Biochemist: What is the target, and where does the binder sit?

Structural biologist: It is an initiator Rep protein WH1 domain-containing protein from Hymenobacter, and the sequence may be just one domain of it. The binder, a nanobody, covers a patch of strands together with neighbouring loops and helices. Every structure and verdict here is computed, with no experiment behind it.

Biochemist: Here are the sequences, each numbered sequentially rather than by an antibody scheme.

Target: MLTKKNTTLNAEHPVLPNDLFVSCPLALEEVEAHLFVMALGCLTNYSQRLTFQLTFGDVLPDMNADDQLVRLDKAQKRLVQPLKYEGLRLGKRFSHRIPLFTEMSIDQDTGLVTGVFNDYLRQFLSDLAAGYAPTQLESLLMRR

Starting nanobody: EVQLVESGGGLVQAGGSLRLSCVASGITVSRNAFAWYRQPPGNERDWVATIDTGGTRYADSVKGRFTVSRDNAKNTLYLQMNSLEPEDTATYYCWDISRQIWGQGTLVTVSS

Computed backbone of the complex, before any changes:
């Protein structure tokens, strides 16, 4: 019998469950989900800082710059909100809030969306990227 | 493995023109977004231009003088630099934006 030992860093650093978005739907709008999935797709080396960089056209093709900026601004505002994970422990409610990104910026001069994922979520993000095809993950993030 | 190789740099007189090339391998230039950056001697890299599927963007300092284009058959990006000024002296780099991969750079020196 193989016993799986789950090593937690400490009590101050709770881990997000790998099935978080199945059990706690985010109900993201289409552009918000697409931006998240494309940003996640930029992560090729999980041993380094979790940076991403995308153009406006990467996220919103076939759209003029003013419309791109409006939609990206809205998506950024939604995505920088911390994830809220709630549950019960020993019959008591708990609430955990953890940001997905430590920073995200939109630069209208360069036409770039850049940012950094929260390092604490490294394993969670790696598992997420490995567990879903991009279109499947977008659909999951949009669930209500 | 994605690689970007710049070439075409050299010495040119002020007012002259130069075309830089960035040959990509491991990816296609037609479906990906790229940027040109430059690093003047002793300074940090400065953004020059971005090209994606929606078009091009340019730094104010190069607008009207520099043009980015693609040659899909050669899988190559170009930076056409006209009306060069001594302040354009720098090592020029192409950059795969989403994969965050730099080329090795090509030196452009503009003499007065």
């Amino acid at each position: 019998m193989l016993t799986k030992k789950n090593t937690t860093l400490n009590a101050e650093h709770p881990v997000l469950p790998n099935d978080l978005f199945v059990s706690c739907p985010l109900a993201l709008e289409e552009v918000e989900a697409h931006l998240f999935v494309m940003a996640l797709g930029c992560l090729t080396n999980y041993s380094q800082r979790l940076t991403f960089q995308l153009t406006f056209g990467d996220v919103l093709p076939d759209m003029n710059a003013d419309d791109q900026l409006v939609r990206l601004d809205k998506a950024q505002k939604r995505l920088v909100q911390p994830l809220k994970y709630e549950g019960l422990r020993l019959g008591k409610r708990f609430s955990h809030r953890i940001p997905l990104f430590t920073e995200m910026s939109i630069d209208q001069d360069t036409g770039l969306v850049t940012g950094v994922f929260n390092d604490y979520l490294r394993q969670f993000l790696s598992d997420l990227a490995a567990g879903y095809a991009p279109t499947q993950l977008e659909s999951l993030l949009m669930r209500r | 493995e994605v690689q970007l190789v710049e070439s075409g740099g050299g010495l040119v007189q002020a007012g002259g023109s130069l075309r830089l090339s960035c040959v990509a391998s491991g990816i296609t230039v037609s479906r990906n977004a790229f940027a040109w950056y430059r690093q003047p001697p002793g300074n940090e890299r400065d953004w020059v231009a971005t090209i994606d599927t929606g078009g091009t963007r340019y730094a104010d300092s190069v607008k009207g003088r520099f043009t980015v284009s693609r040659d899909n058959a050669k899988n190559t990006l170009y930076l056409q630099m006209n009306s060069l000024e001594p302040e354009d002296t720098a090592t020029y780099y192409c950059w795969d934006i989403s994969r965050q991969i730099w080329g090795q750079g090509t030196l452009v020196t503009v003499s007065s």

What does the starting interface look like?

Structural biologist: The binder's Ala33 in CDR1 rests against target Thr55, and its framework Trp47 against Asp109 and Thr110. CDR2 contributes Thr50, Asp52 and Arg57, while CDR3 brings Trp95, Ile97 and Gln100 to the target stretch from Thr51 to Thr55. Each variant is compared with the incumbent, the best design so far, initially this one.

Biochemist: What does T53G do in CDR2?

Structural biologist: It ranks worse. The binder's Thr53 only grazes target Gly57 and Pro61, and glycine makes no lasting contact. The binder's Arg57 also loses its packing against target Thr110, so the more flexible glycine may loosen the loop.

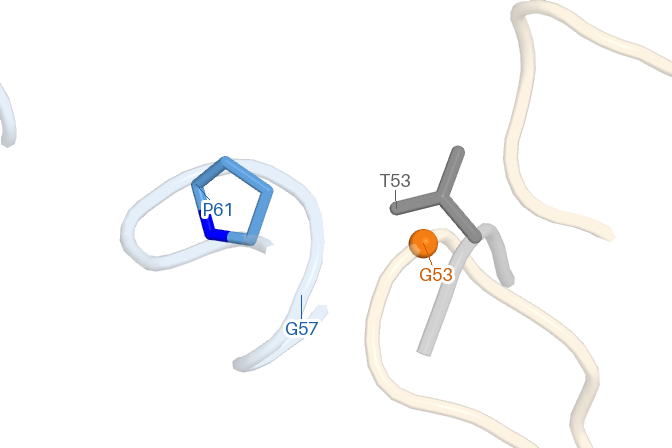
T53G near target Gly57 and Pro61, with the old side chain gray, the new one orange and target residues blue. Only one of the repeated predictions is pictured each time, with dashes for its possible hydrogen bonds; the description keeps to bonds found in a majority of the models.

Biochemist: And D52F, next door?

Structural biologist: That is predicted to bind far worse. The binder's Asp52 lies against target Thr55 and hydrogen-bonds to both that residue and the Gly57 backbone. Phenylalanine is bulky and cannot make those bonds, which may be why the variant has no reliable placement on the target.

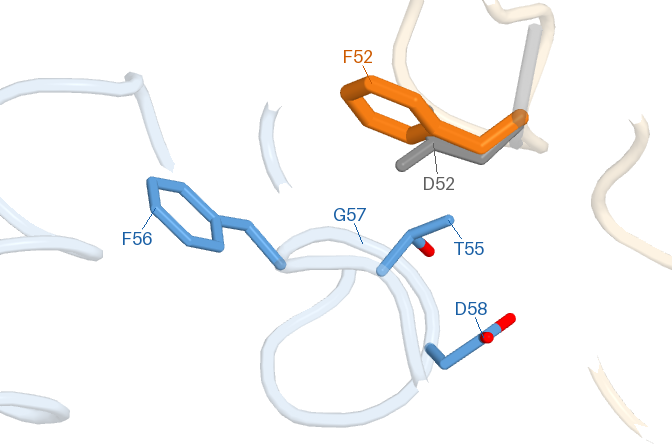
D52F laid onto the earlier design's pose, with target Thr55 through Asp58.

Biochemist: How does R57L, also in CDR2, fare?

Structural biologist: It is far inferior by the score. The binder's Arg57 runs along target Thr110 and Gly111 and hydrogen-bonds to the Gln108 backbone. Leucine offers a nonpolar surface but lacks the reach and the donor group, and the predicted complex becomes uncertain.

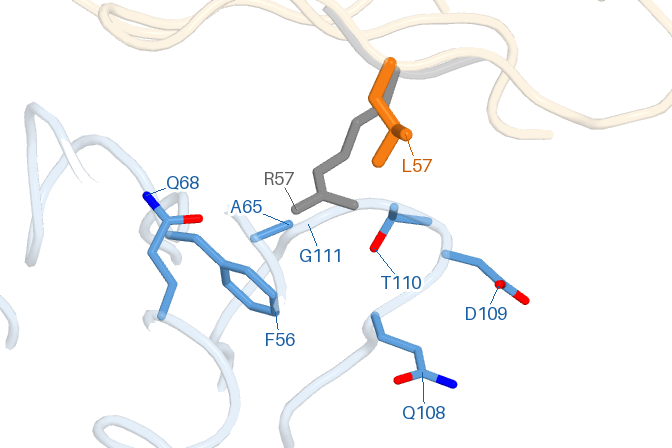
R57L laid onto the earlier design's pose, with target residues including Gln108, Thr110 and Gly111.

Biochemist: What about D52S?

Structural biologist: It ranks far worse, with no trustworthy binding geometry. Serine is polar, but it is shorter than aspartate and uncharged, so it probably cannot bridge target Thr55 and the Gly57 backbone.

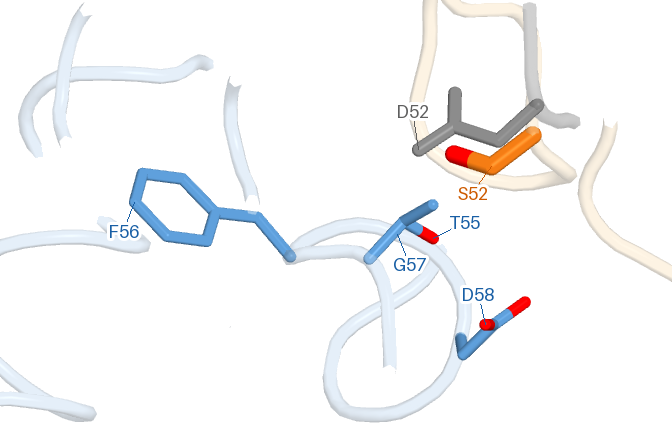
D52S with target Thr55 through Asp58.

Biochemist: And D52T?

Structural biologist: Predicted binding is again far worse, and the placement is doubtful. Threonine adds a methyl group to serine but still has a single hydroxyl, apparently no replacement for a carboxylate whose oxygens can accept hydrogen bonds from different directions.

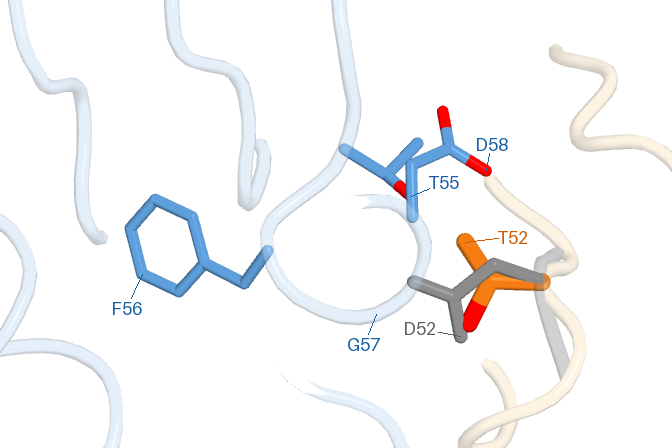
D52T laid onto the earlier design's pose, with target Thr55 through Asp58.

Biochemist: How does R57S compare?

Structural biologist: It ranks far worse than the incumbent, without a dependable docking position. Serine can donate a hydrogen bond, but is presumably too short to reach the backbone of target Gln108 or cover Thr110 and Gly111.

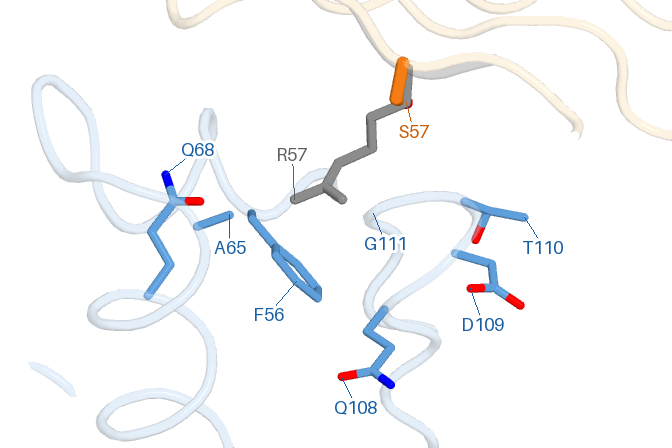
R57S laid onto the earlier design's pose, with target residues including Gln108, Thr110 and Gly111.

Biochemist: In CDR3, what happens with I97Y?

Structural biologist: The variant is far inferior by the score. The binder's Ile97 nestles among target Gln53, Leu54, Thr55 and Leu112. With tyrosine the arrangement is unresolved, which suggests that a long, flat ring fits poorly where a compact, branched side chain sits.

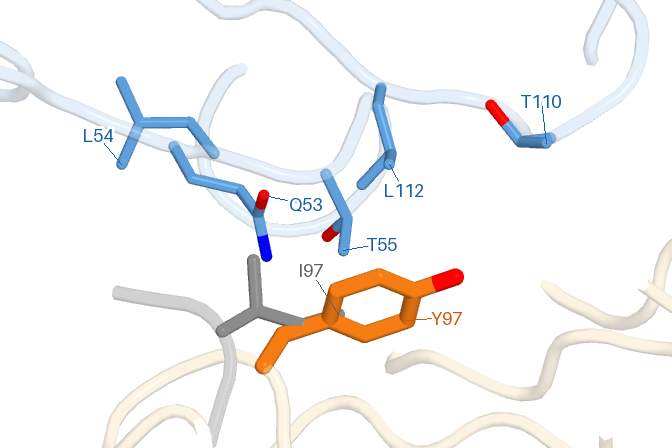
I97Y with target Gln53, Leu54, Thr55, Thr110 and Leu112.

Biochemist: What does R57I give?

Structural biologist: A far worse rank and no credible model of the complex. Like leucine, isoleucine has no side-chain donor for the target's Gln108 backbone, so hydrophobic bulk alone seems insufficient here.

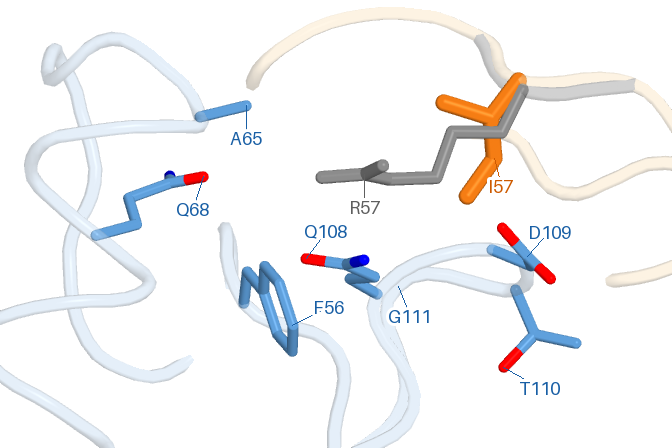
R57I laid onto the earlier design's pose, with target residues including Gln108, Thr110 and Gly111.

Biochemist: And D52A?

Structural biologist: It is predicted to bind far worse, and its position is uncertain. Alanine is too small to be likely to clash, so the probable cause is the loss of aspartate's hydrogen bonds to target Thr55 and Gly57.

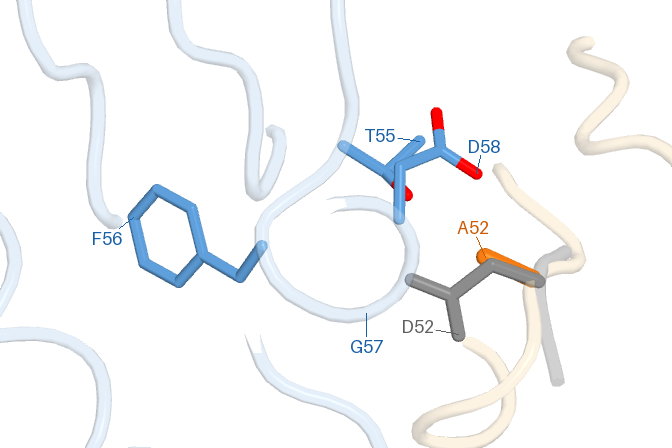
D52A laid onto the earlier design's pose, with target Thr55 through Asp58.

Biochemist: What comes of S98W in CDR3?

Structural biologist: It ranks about the same, so the starting design stays the incumbent. The binder's Ser98 only brushes target Cys42, Gln53 and Leu54. Tryptophan lies against Gly41, Cys42 and Leu54 and hydrogen-bonds to the Met38 backbone. There is evidently room for a large residue, but the contacts do not explain why it brings no gain.

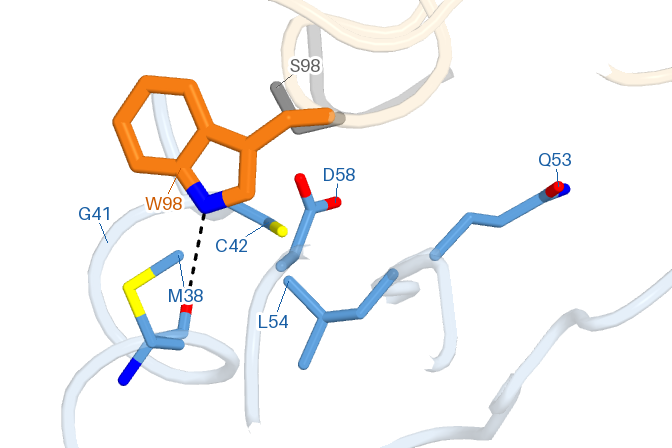
S98W with target residues including Met38, Gly41, Cys42 and Leu54.

Biochemist: What about T53S/S98R?

Structural biologist: This pair is predicted to bind better and becomes the incumbent. The binder's Ser53 hydrogen-bonds to the backbone of target Gly57, which threonine only grazed. Its Arg98 reaches beyond serine to lie against target Cys42, Leu54 and Asp58, and its Trp95 gains packing with target Gln53. Arginine's positive charge may suit the acidic Asp58, but the substitutions arrive together, so neither can take the credit alone.

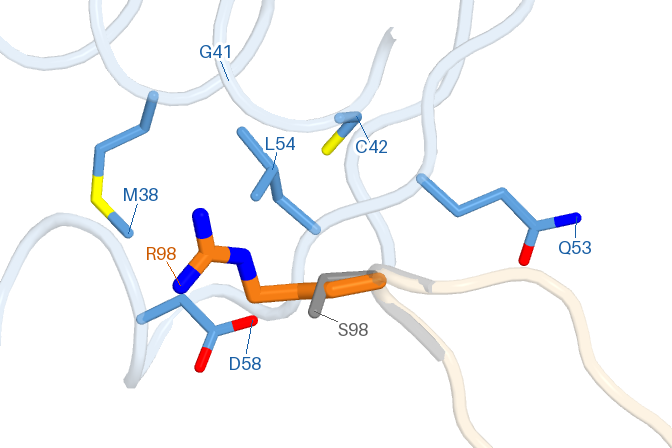
S98R with target residues including Cys42, Leu54 and Asp58.

Biochemist: On that background, how does R57H do?

Structural biologist: It ranks far worse. In the incumbent, the binder's Arg57 touches target Phe56 as well as Thr110 and Gly111, and still bonds to the Gln108 backbone. Histidine yields no reliable complex. It can donate hydrogen bonds, but is shorter and usually neutral, so arginine's reach, charge or both seem to matter.

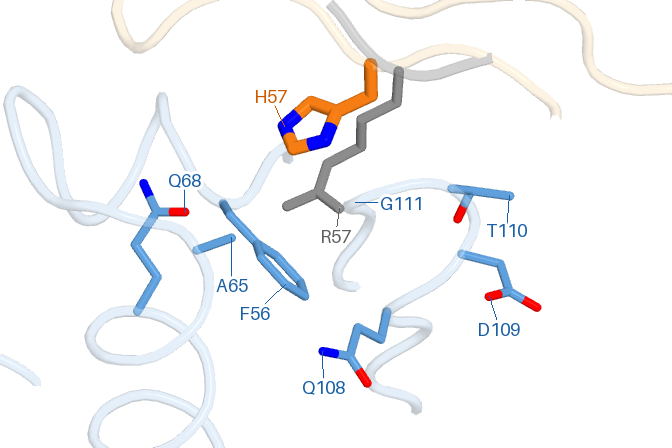
R57H with target residues including Phe56, Gln108, Thr110 and Gly111.

Biochemist: And S53N/R98G?

Structural biologist: That pair is far inferior by the score, with its placement in doubt. It replaces the serine that bonds to target Gly57 and removes the arginine lying against Cys42, Leu54 and Asp58. Asparagine may fit poorly, or glycine may leave CDR3 too flexible, and this variant cannot separate the two.

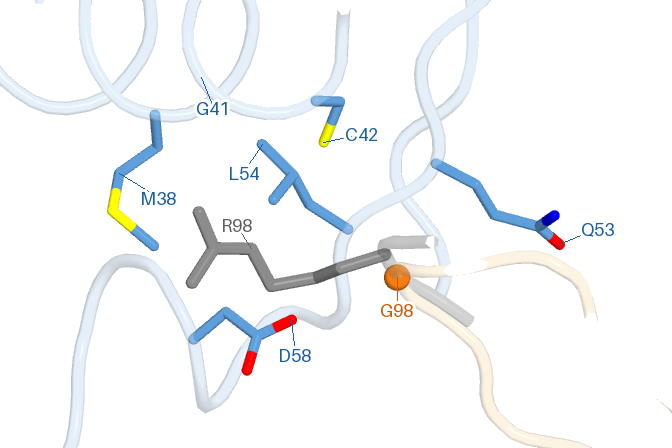
R98G with target residues including Cys42, Leu54 and Asp58.

Biochemist: What does G54V do in CDR2?

Structural biologist: It ranks better and takes over as the incumbent, keeping T53S/S98R. The binder's Gly54 has no persistent contact, whereas valine leans on target Pro61. Pairing a nonpolar side chain with the proline ring plausibly explains the gain, which comes even though the binder's Trp95 loses its packing with target Gln53.

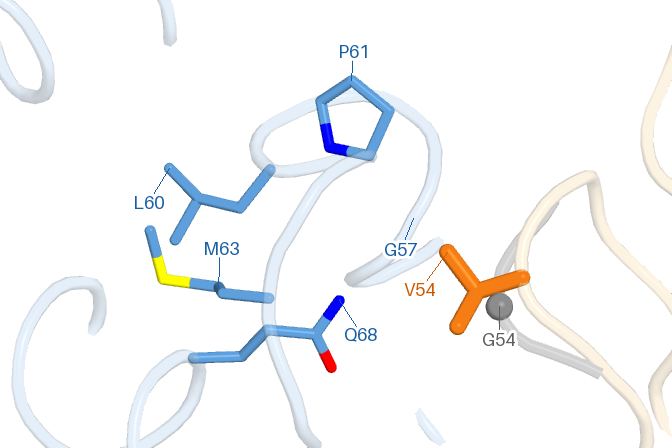
G54V with target residues including Leu60, Pro61 and Met63.

Biochemist: How about I97N?

Structural biologist: Predicted binding is far worse, and the complex is poorly defined. Asparagine is close to isoleucine in size, but would put a polar amide among target Gln53, Leu54, Thr55 and Leu112. Together with the tyrosine result, this suggests that both shape and nonpolar character count.

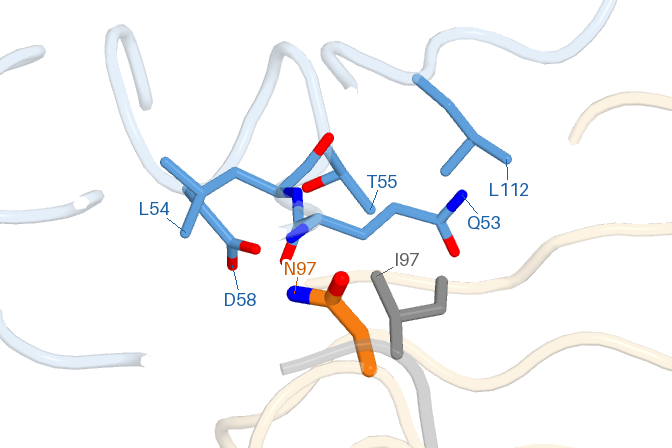
I97N laid onto the earlier design's pose, with target residues including Gln53, Leu54, Thr55 and Leu112.

Biochemist: And D52E/Q100L?

Structural biologist: It ranks far worse, with no convincing placement. Glutamate keeps the charge of the binder's Asp52, but its extra length may misalign the bonds to target Thr55 and Gly57. In CDR3, leucine cannot make Gln100's hydrogen bonds to the side chain and backbone of target Thr51. Either substitution, or both, could be responsible.

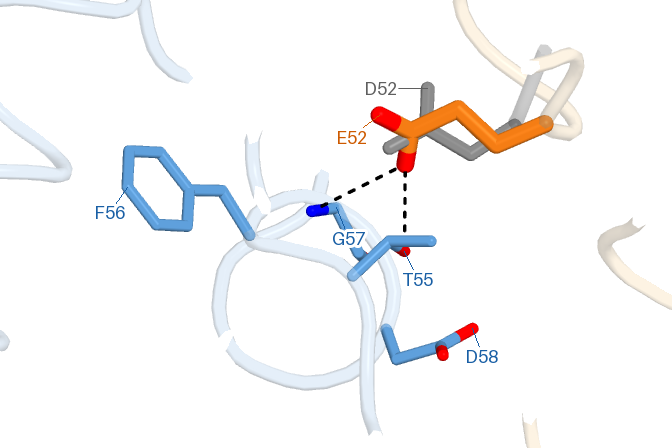
D52E with target Thr55 through Asp58.

Biochemist: What happens with Q100N?

Structural biologist: It is superior by the score and becomes the incumbent. The shorter amide gives up the bonds to target Thr51 and rests against target Gln53 instead. The binder's Ile97 and Arg98 gain backbone hydrogen bonds to that glutamine, while its Trp95 trades a hydrogen bond to it for packing. I infer that CDR3 settles more closely along the target strand, and that this outweighs the lost bonds.

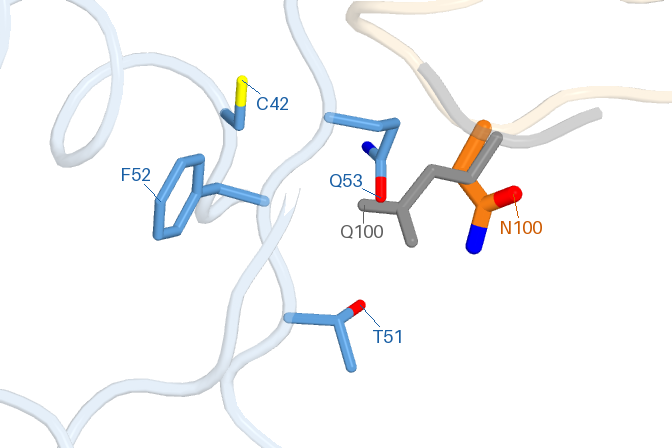
Q100N with target Cys42, Thr51, Phe52 and Gln53.

Biochemist: Which design is best overall?

Structural biologist: The one carrying T53S/G54V/S98R/Q100N. It is predicted to bind far better than the start, and its interface is modelled with confidence.

Final nanobody: EVQLVESGGGLVQAGGSLRLSCVASGITVSRNAFAWYRQPPGNERDWVATIDSVGTRYADSVKGRFTVSRDNAKNTLYLQMNSLEPEDTATYYCWDIRRNIWGQGTLVTVSS

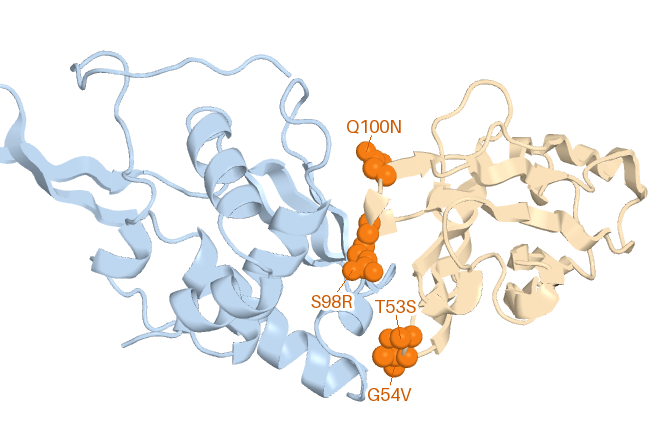
The whole final complex, with the target pale blue, the binder pale orange and side chains that differ from the start as orange spheres.

Biochemist: So what does this target want from a binder?

Structural biologist: The predictions favor keeping three anchors on the binder: Asp52, whose carboxylate bonds to target Thr55 and Gly57; Arg57, long enough to cross target Thr110 and Gly111 and bond to the Gln108 backbone; and a compact, nonpolar Ile97 against target Gln53 through Thr55 and Leu112. The binder's Ala33, Trp47, Thr50 and Trp95 also make contact, but no variant tests them.

Around that core, they favor a small nonpolar valine at binder position 54 against target Pro61, and a short amide at position 100, with the CDR3 backbone bonded to target Gln53. Serine at binder position 53 and arginine at 98 are favored as a pair, the first bonding to target Gly57 and the second ending up against Met38, Leu54 and Asp58.

They argue against glycine at binder position 53, short polar or hydrophobic replacements for Asp52 and Arg57, and tyrosine or asparagine at 97. Extra contact alone is no guarantee either, since tryptophan at 98 touches more of the target without improving predicted binding.